# Edits to a minibinder against a HEPN domain-containing protein

The target is a HEPN domain-containing protein from the DPANN group.

Target sequence: MNFEFSLNNGKVKKVPPNKIRASSLFVSSVHAIETAKKIQLDIKTSKTILRELYEGLREYCEAIGYLKGYKFLDHESIGFFLRDVLEEHSIYKKFDRYRKLRNGINYYGNDIAIETVEEAINDIPELVDRLERIKSNF

Starting binder: NENLAIFDLLISGLRQLVSFTEAQRRRLAQIRDELERGNNAEARDLVREFTRDFARGDPVMRDLIRIIDSLIA

A model of the two together, with the target as the first chain:
């Protein structure tokens, strides 16, 4: 599976580049990450924090997609964009890990270790900062 | 004016996360005036000065202002 397959199978759509839509998603991403940082981490909040961190990461990637003229219809295809179009393999691996963790929580009733959420609290803001630096070179 | 719309949207979002001082509001008004006139290079220079002068100690402000700089460039 790759980005070209997603594009050919309607999982990604080529659209006019849209800085206004991208700007809205960048704002939403920063808000989601800052909200997650303000929640005290414990057993009751762990899933909420991970969901919000992932939401911020996903929105940042979607915003970059709109700058490049792509609209994503599923989250897996955002991963293929990171890997195949941006050639950011290490960001892709971490994005795909957090995507799977979030899916496990939302659809399979999985628990998540507090230590894993602690890692995400440090890791996801750094991924977004790396994406910001890449975006600045467009 | 796309650059003005981007600026207004990002500043509106930033205002919900931080409070601006009077000095900061004056500088943001200057940036907005240059964008409204179509002076994008001057506006970009003022955004970078704002970041150096005010955003160093505020990661949220720095992140949103950095986004403005990259999008109006």
């Amino acid at each position: 599976m790759n980005f070209e397959f997603s594009l050919n199978n309607g999982k990604v759509k080529k659209v006019p580049p849209n800085k206004i839509r991208a700007s809205s998603l960048f704002v939403s991403s920063v808000h989601a990450i800052e909200t997650a940082k303000k929640i005290q981490l414990d057993i009751k909040t762990s899933k909420t924090i991970l969901r919000e961190l992932y939401e911020g990461l996903r929105e940042y990637c979607e915003a970059i997609g709109y700058l490049k003229g792509y609209k994503f219809l599923d989250h897996e295809s955002i991963g293929f964009f990171l890997r195949d179009v941006l050639e950011e393999h290490s960001i892709y691996k971490k994005f795909d890990r957090y995507r799977k963790l979030r899916n496990g929580i939302n659809y399979y009733g999985n628990d998540i270790a507090i230590e894993t959420v602690e890692e995400a609290i440090n890791d996801i803001p750094e991924l977004v900062d790396r994406l910001e630096r890449i975006k600045s070179n467009f | 004016n796309e650059n003005l719309a981007i600026f207004d949207l990002l500043i509106s979002g930033l205002r919900q996360l931080v409070s601006f001082t009077e000095a900061q509001r004056r500088r943001l008004a200057q940036i907005r005036d240059e964008l409204e006139r179509g002076n994008n290079a001057e506006a970009r220079d003022l955004v970078r000065e704002f970041t150096r002068d005010f955003a160093r100690g505020d990661p949220v402000m720095r992140d949103l202002i950095r986004i403005i700089d990259s999008l109006i460039a």

All structures and outcomes here are computed predictions, and none has been tested by experiment.

## Ile67→Trp

Ile67, in the binder's fourth helix, rests against the target's Phe26. What happens when it becomes tryptophan?

Computed binding goes down sharply, and the starting design remains the incumbent, the best so far. The mutant cannot be placed reliably on the target, perhaps because the double ring needs too much room.

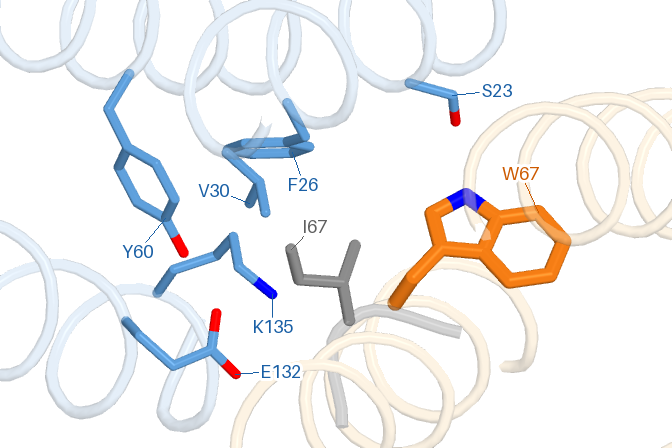
Ile67→Trp overlaid on the incumbent's pose near target Phe26 and Tyr60, with the old side chain gray, the new one orange and target residues blue. In every panel, a dashed line is a polar contact in that particular model; the description keeps to bonds found in a majority of the models.

## Leu17→Arg and Ile67→Glu

Leu17, in the binder's first helix, touches target His31, while Ile67 meets target Phe26. How do arginine and glutamate fare in their places?

The pair is predicted to be strongly deleterious. No dependable binding arrangement emerges. Burying a charge is costly, which could implicate either edit.

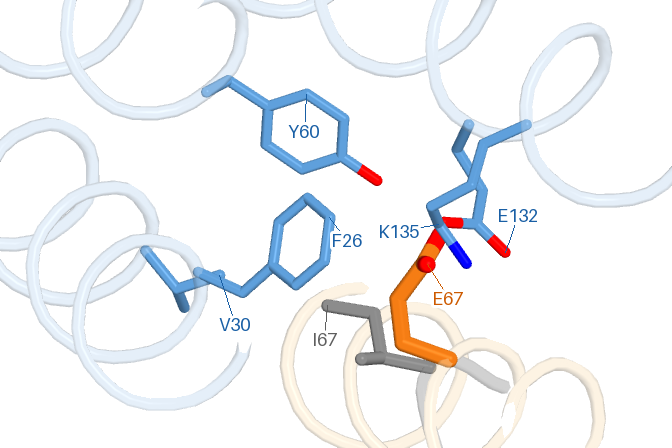
Ile67→Glu overlaid on the incumbent's pose near target Phe26 and Glu132.

## Thr51→Tyr

Thr51, in the binder's third helix, has no consistent contact with the target. What does tyrosine do here?

Computed binding goes up, and this mutant becomes the incumbent. Tyr51 has no consistent contact either. Binder Arg66 gains a salt bridge to target Glu132, but the contacts do not show how the edit brings this about.

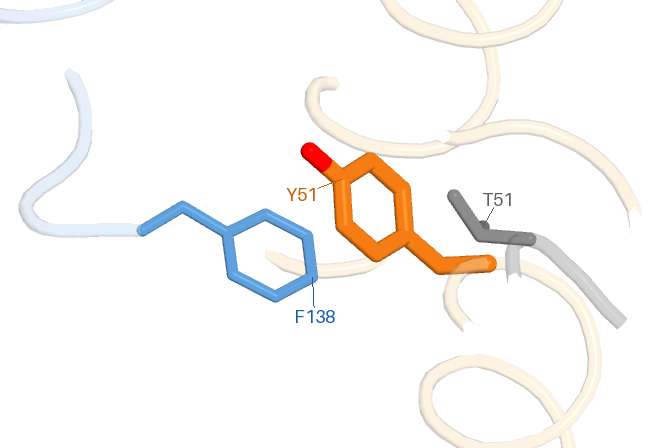
Thr51→Tyr with target Phe138.

## Asp63→Arg

Binder Asp63, in the fourth helix, lies near target Asp129. What follows from reversing its charge with arginine?

The edit is predicted to be beneficial and is carried forward. Arg63 lies against target Val30 and forms salt bridges with Glu34 and Asp129, though it also nears the target's positive Lys37. Relief of the repulsion between two aspartates probably contributes, as may the added packing.

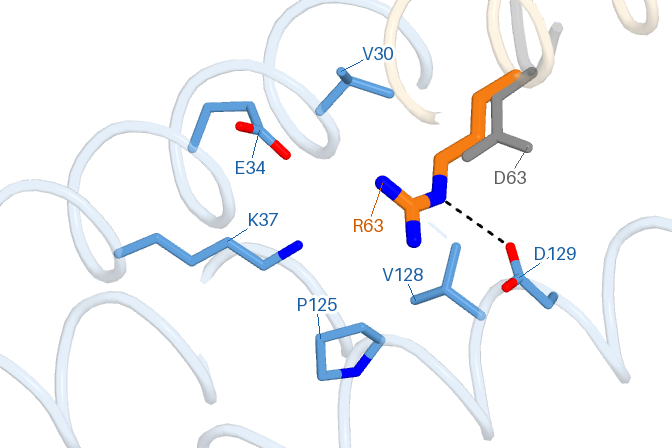
Asp63→Arg among target Val30, Glu34, Lys37 and Asp129.

## Leu64→Arg

Next door, binder Leu64 sits against target Val27 and Val30. What does arginine do at this position?

Computed binding goes down steeply, and the mutant has no trustworthy placement. The likely trouble is that two valines offer nothing to compensate a charge stripped of water.

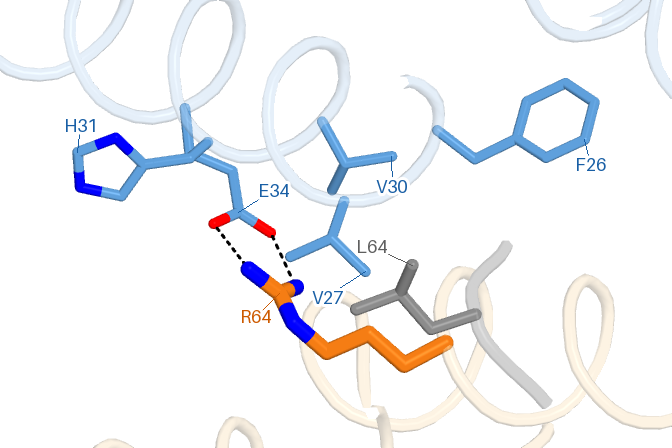
Leu64→Arg near target Val27 and Val30.

## Leu64→Met and Ala73→Gln

What if the same leucine, on those two valines, becomes methionine, while the binder's terminal Ala73, which only grazes target Lys19, becomes glutamine?

The combination is predicted to be neutral, so the incumbent stays. Met64 keeps target Val30 but loses Val27, and Gln73 still just brushes Lys19. A flexible nonpolar chain seems an adequate substitute for leucine.

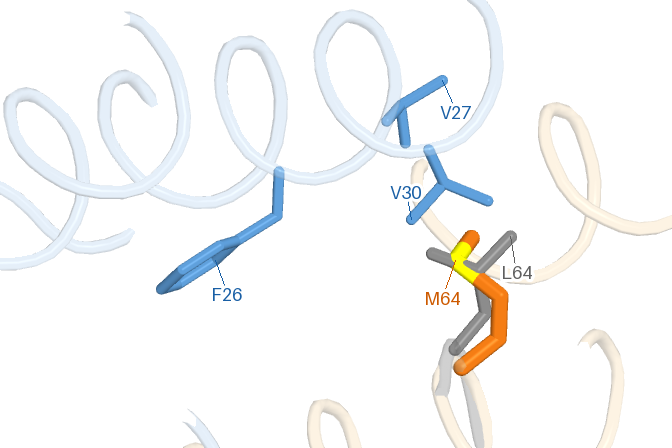
Leu64→Met beside target Phe26, Val27 and Val30.

## Val60→Ile and Leu71→Ile

In the fourth helix, Val60 touches target Glu34, while Leu71 meets target Phe26 and Leu67 and has a backbone hydrogen bond with Lys19. How does isoleucine at both positions compare?

Computed binding goes down. All those contacts persist, and Ile71 adds packing against target Lys19, so they do not explain the loss. Isoleucine's branch near the backbone may fit less well at 71, but neither edit is isolated.

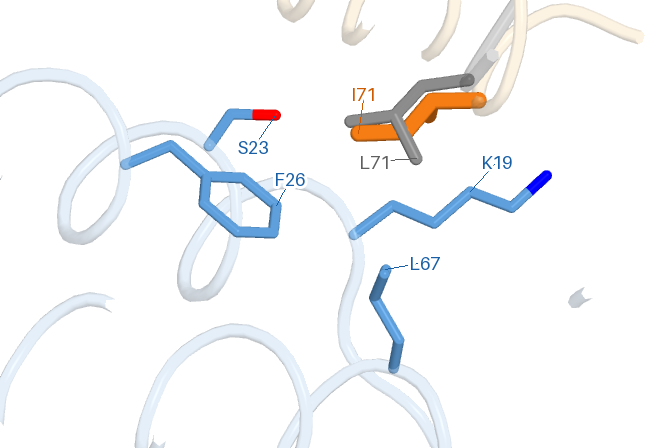
Leu71→Ile with target Lys19, Phe26 and Leu67.

## Leu9→Ile and Arg63→Phe

Leu9, in the first helix, covers target Ser23, Ser24 and Val27, and binder Arg63 engages target Val30, Glu34 and Asp129. What comes of changing them to isoleucine and phenylalanine?

Computed binding holds about level, and neither edit is kept. Ile9 touches target Ile20 and Ser23, while Phe63 spreads across target Val30, Tyr60, Val128 and Glu132. Broader packing may offset the lost salt bridges.

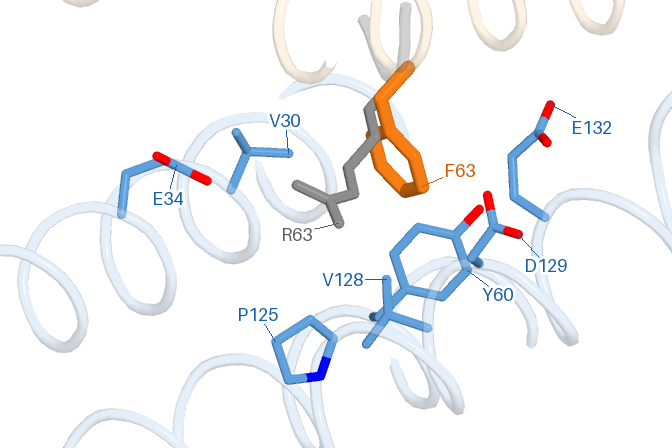
Arg63→Phe among target Val30, Tyr60, Val128 and Glu132.

## Ile6→Phe

Ile6, early in the binder's first helix, leans on target Lys19. Does phenylalanine change anything?

It is predicted to be deleterious. Phe6 still meets Lys19, but contacts shift elsewhere: binder Leu14 gains target Val27 and Val30, while binder Leu10 and Gln16 lose Val27 and His31, respectively. The larger ring may nudge the helix out of position.

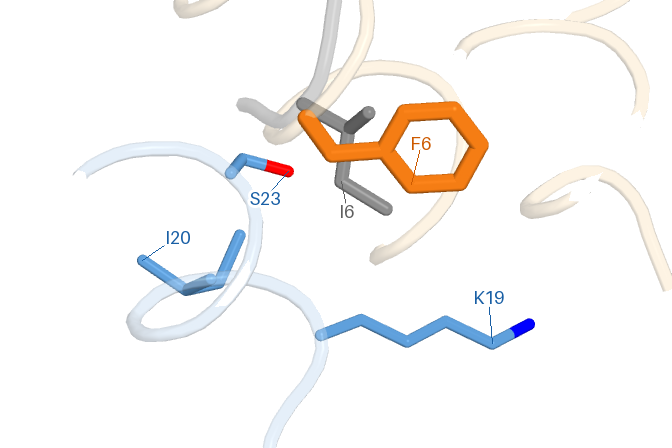
Ile6→Phe near target Lys19, Ile20 and Ser23.

## Leu9→Phe and Leu71→Phe

Binder Leu9 lies over target Ser23, Ser24 and Val27, and Leu71 over target Phe26 and Leu67. What if both become phenylalanine?

Computed binding goes down a long way. Both rings retain those partners, but position 71 loses its backbone hydrogen bond with target Lys19, and binder Leu10 leaves target Val27. Extra bulk at either site may distort the fit.

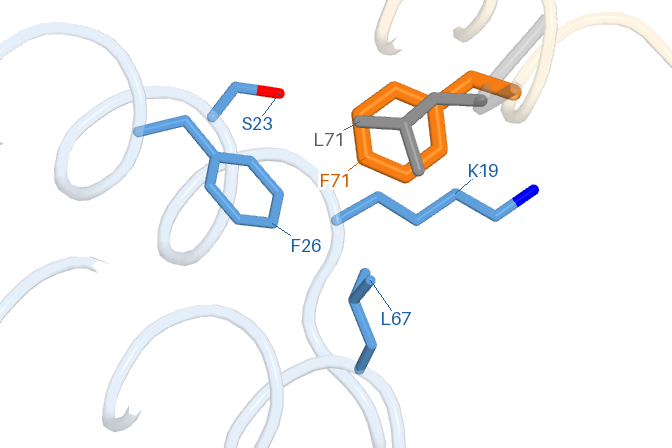
Leu71→Phe beside target Lys19, Phe26 and Leu67.

## Leu10→Asp and Gln16→Phe

Binder Leu10 contacts target Ser23 and Val27, and Gln16 contacts target His31. How does the first helix respond to aspartate at 10 and phenylalanine at 16?

This mutant is predicted to be severely deleterious, and its position on the target is uncertain. A carboxylate facing Val27 is a plausible cause, although the phenylalanine could also be responsible.

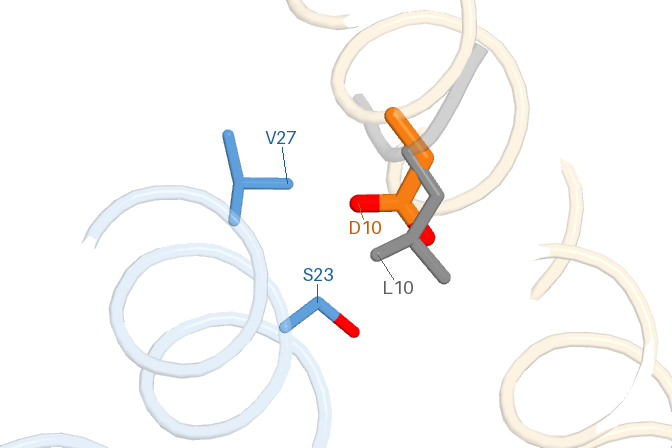
Leu10→Asp overlaid on the incumbent's pose near target Ser23 and Val27.

## Ala5→Ile and Leu9→Ser

Binder Ala5 scarcely reaches target Ile20, whereas Leu9 spans target Ser23, Ser24 and Val27. What happens when the first grows to isoleucine and the second shrinks to serine?

Together they are predicted to be deleterious. Ile5 now rests on Ile20, but Ser9 only skims Ser23 and Val27. The new contact may not repay the packing lost at 9.

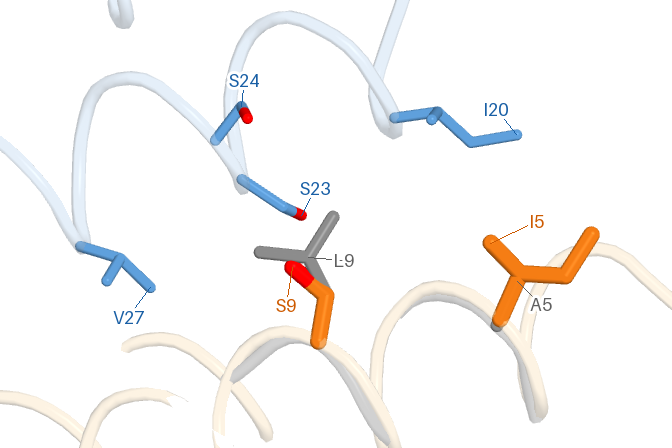
Ala5→Ile and Leu9→Ser with target Ile20, Ser23, Ser24 and Val27.

## Leu71→Tyr

What does tyrosine alone do in place of binder Leu71, whose target partners are Lys19, Phe26 and Leu67?

Computed binding goes down drastically, leaving no reliable complex to inspect. Together with the isoleucine and phenylalanine mutants, this suggests a site particular about leucine's shape.

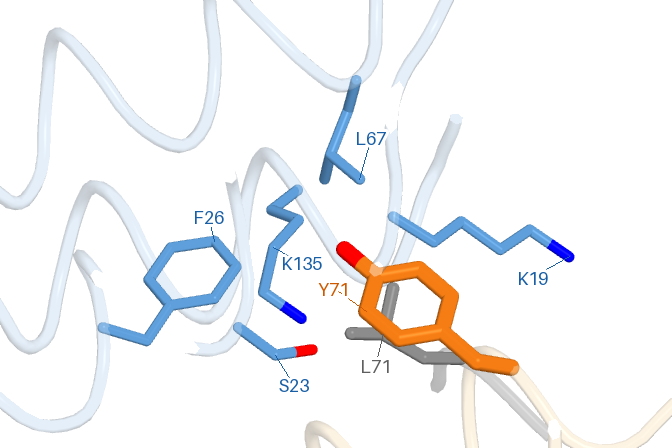
Leu71→Tyr near target Lys19, Phe26, Leu67 and Lys135.

## Leu9→Ile and Leu64→Phe

Binder Leu9 meets target Ser23, Ser24 and Val27, and Leu64 meets target Val27 and Val30. How do isoleucine at 9 and phenylalanine at 64 fare together?

The pair is predicted to be beneficial, giving a new incumbent. Ile9 contacts only Ser23, and Phe64 keeps both valines. Binder Arg63 trades its salt bridge with target Glu34 for one with Glu132 and moves clear of Lys37. The ring may cover the valines more fully, but neither edit can be credited alone.

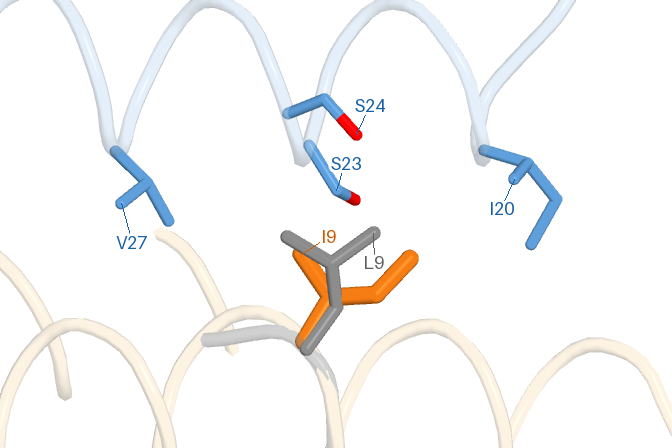
Leu9→Ile beside target Ile20, Ser23, Ser24 and Val27.

## Ile67→Val

Binder Ile67 still rests on target Phe26. What is the effect of trimming it to valine?

The edit is predicted to be neutral and is not adopted. Val67 retains Phe26, so a slightly smaller nonpolar side chain apparently suffices.

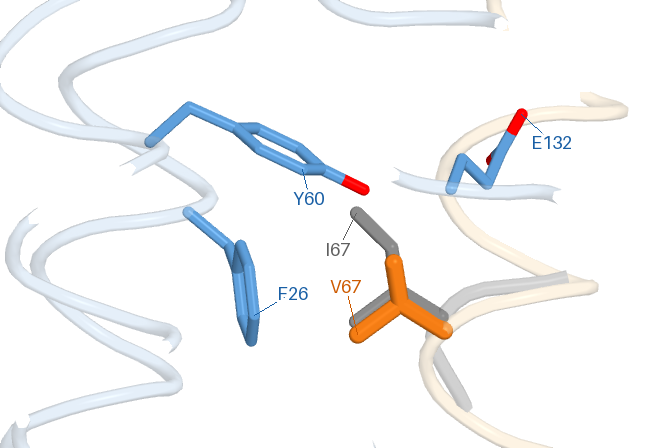
Ile67→Val with target Phe26, Tyr60 and Glu132.

## Arg63→Leu

Binder Arg63 now touches target Val30 and Val128 and pairs with Asp129 and Glu132. What happens with uncharged leucine?

Computed binding is essentially unchanged, and the incumbent stands. Leu63 lies against target Val30 and Glu132 without salt bridges. Arginine's earlier advantage may therefore owe more to removing aspartate and adding packing than to positive charge.

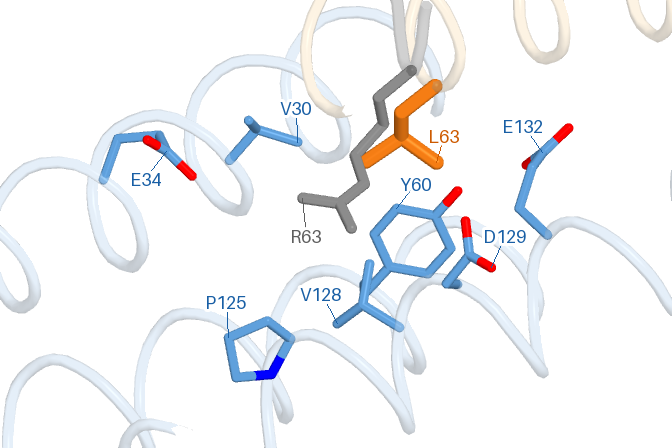
Arg63→Leu among target Val30, Val128, Asp129 and Glu132.

## What this target wants from a binder

The best design in the series carries Leu9→Ile, Thr51→Tyr, Asp63→Arg and Leu64→Phe, and its predicted binding is far better than the starting design's.

Its sequence: NENLAIFDILISGLRQLVSFTEAQRRRLAQIRDELERGNNAEARDLVREFYRDFARGDPVMRRFIRIIDSLIA

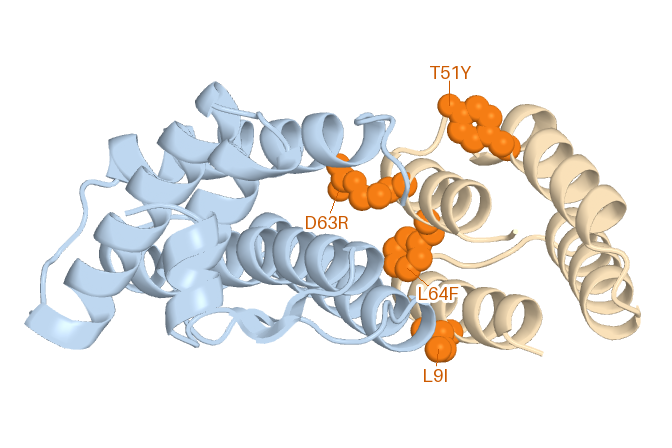
The whole final complex, with the target pale blue, the binder pale orange and side chains that differ from the start as orange spheres.

The predictions favor a largely nonpolar face on the binder's first and fourth helices, set against the target's helical stretch from Lys19 to Glu34. On the first helix, that means isoleucine at 6, leucine or isoleucine at 9 and probably leucine at 10, with Gly13, Gln16 and Leu17 meeting target His31.

On the fourth, they favor arginine or a sizeable hydrophobic residue at 63, a hydrophobic residue at 64 (phenylalanine, paired with Ile9, fares best), isoleucine or valine at 67, and leucine at 71. Tyrosine at 51 is also favored, for no evident reason.

They argue against aspartate at 63, arginine at 64 and aromatic rings at 6, 67 or 71. Serine at 9 and acidic residues at 10 or 67 also look unfavorable, though that evidence comes only from paired edits.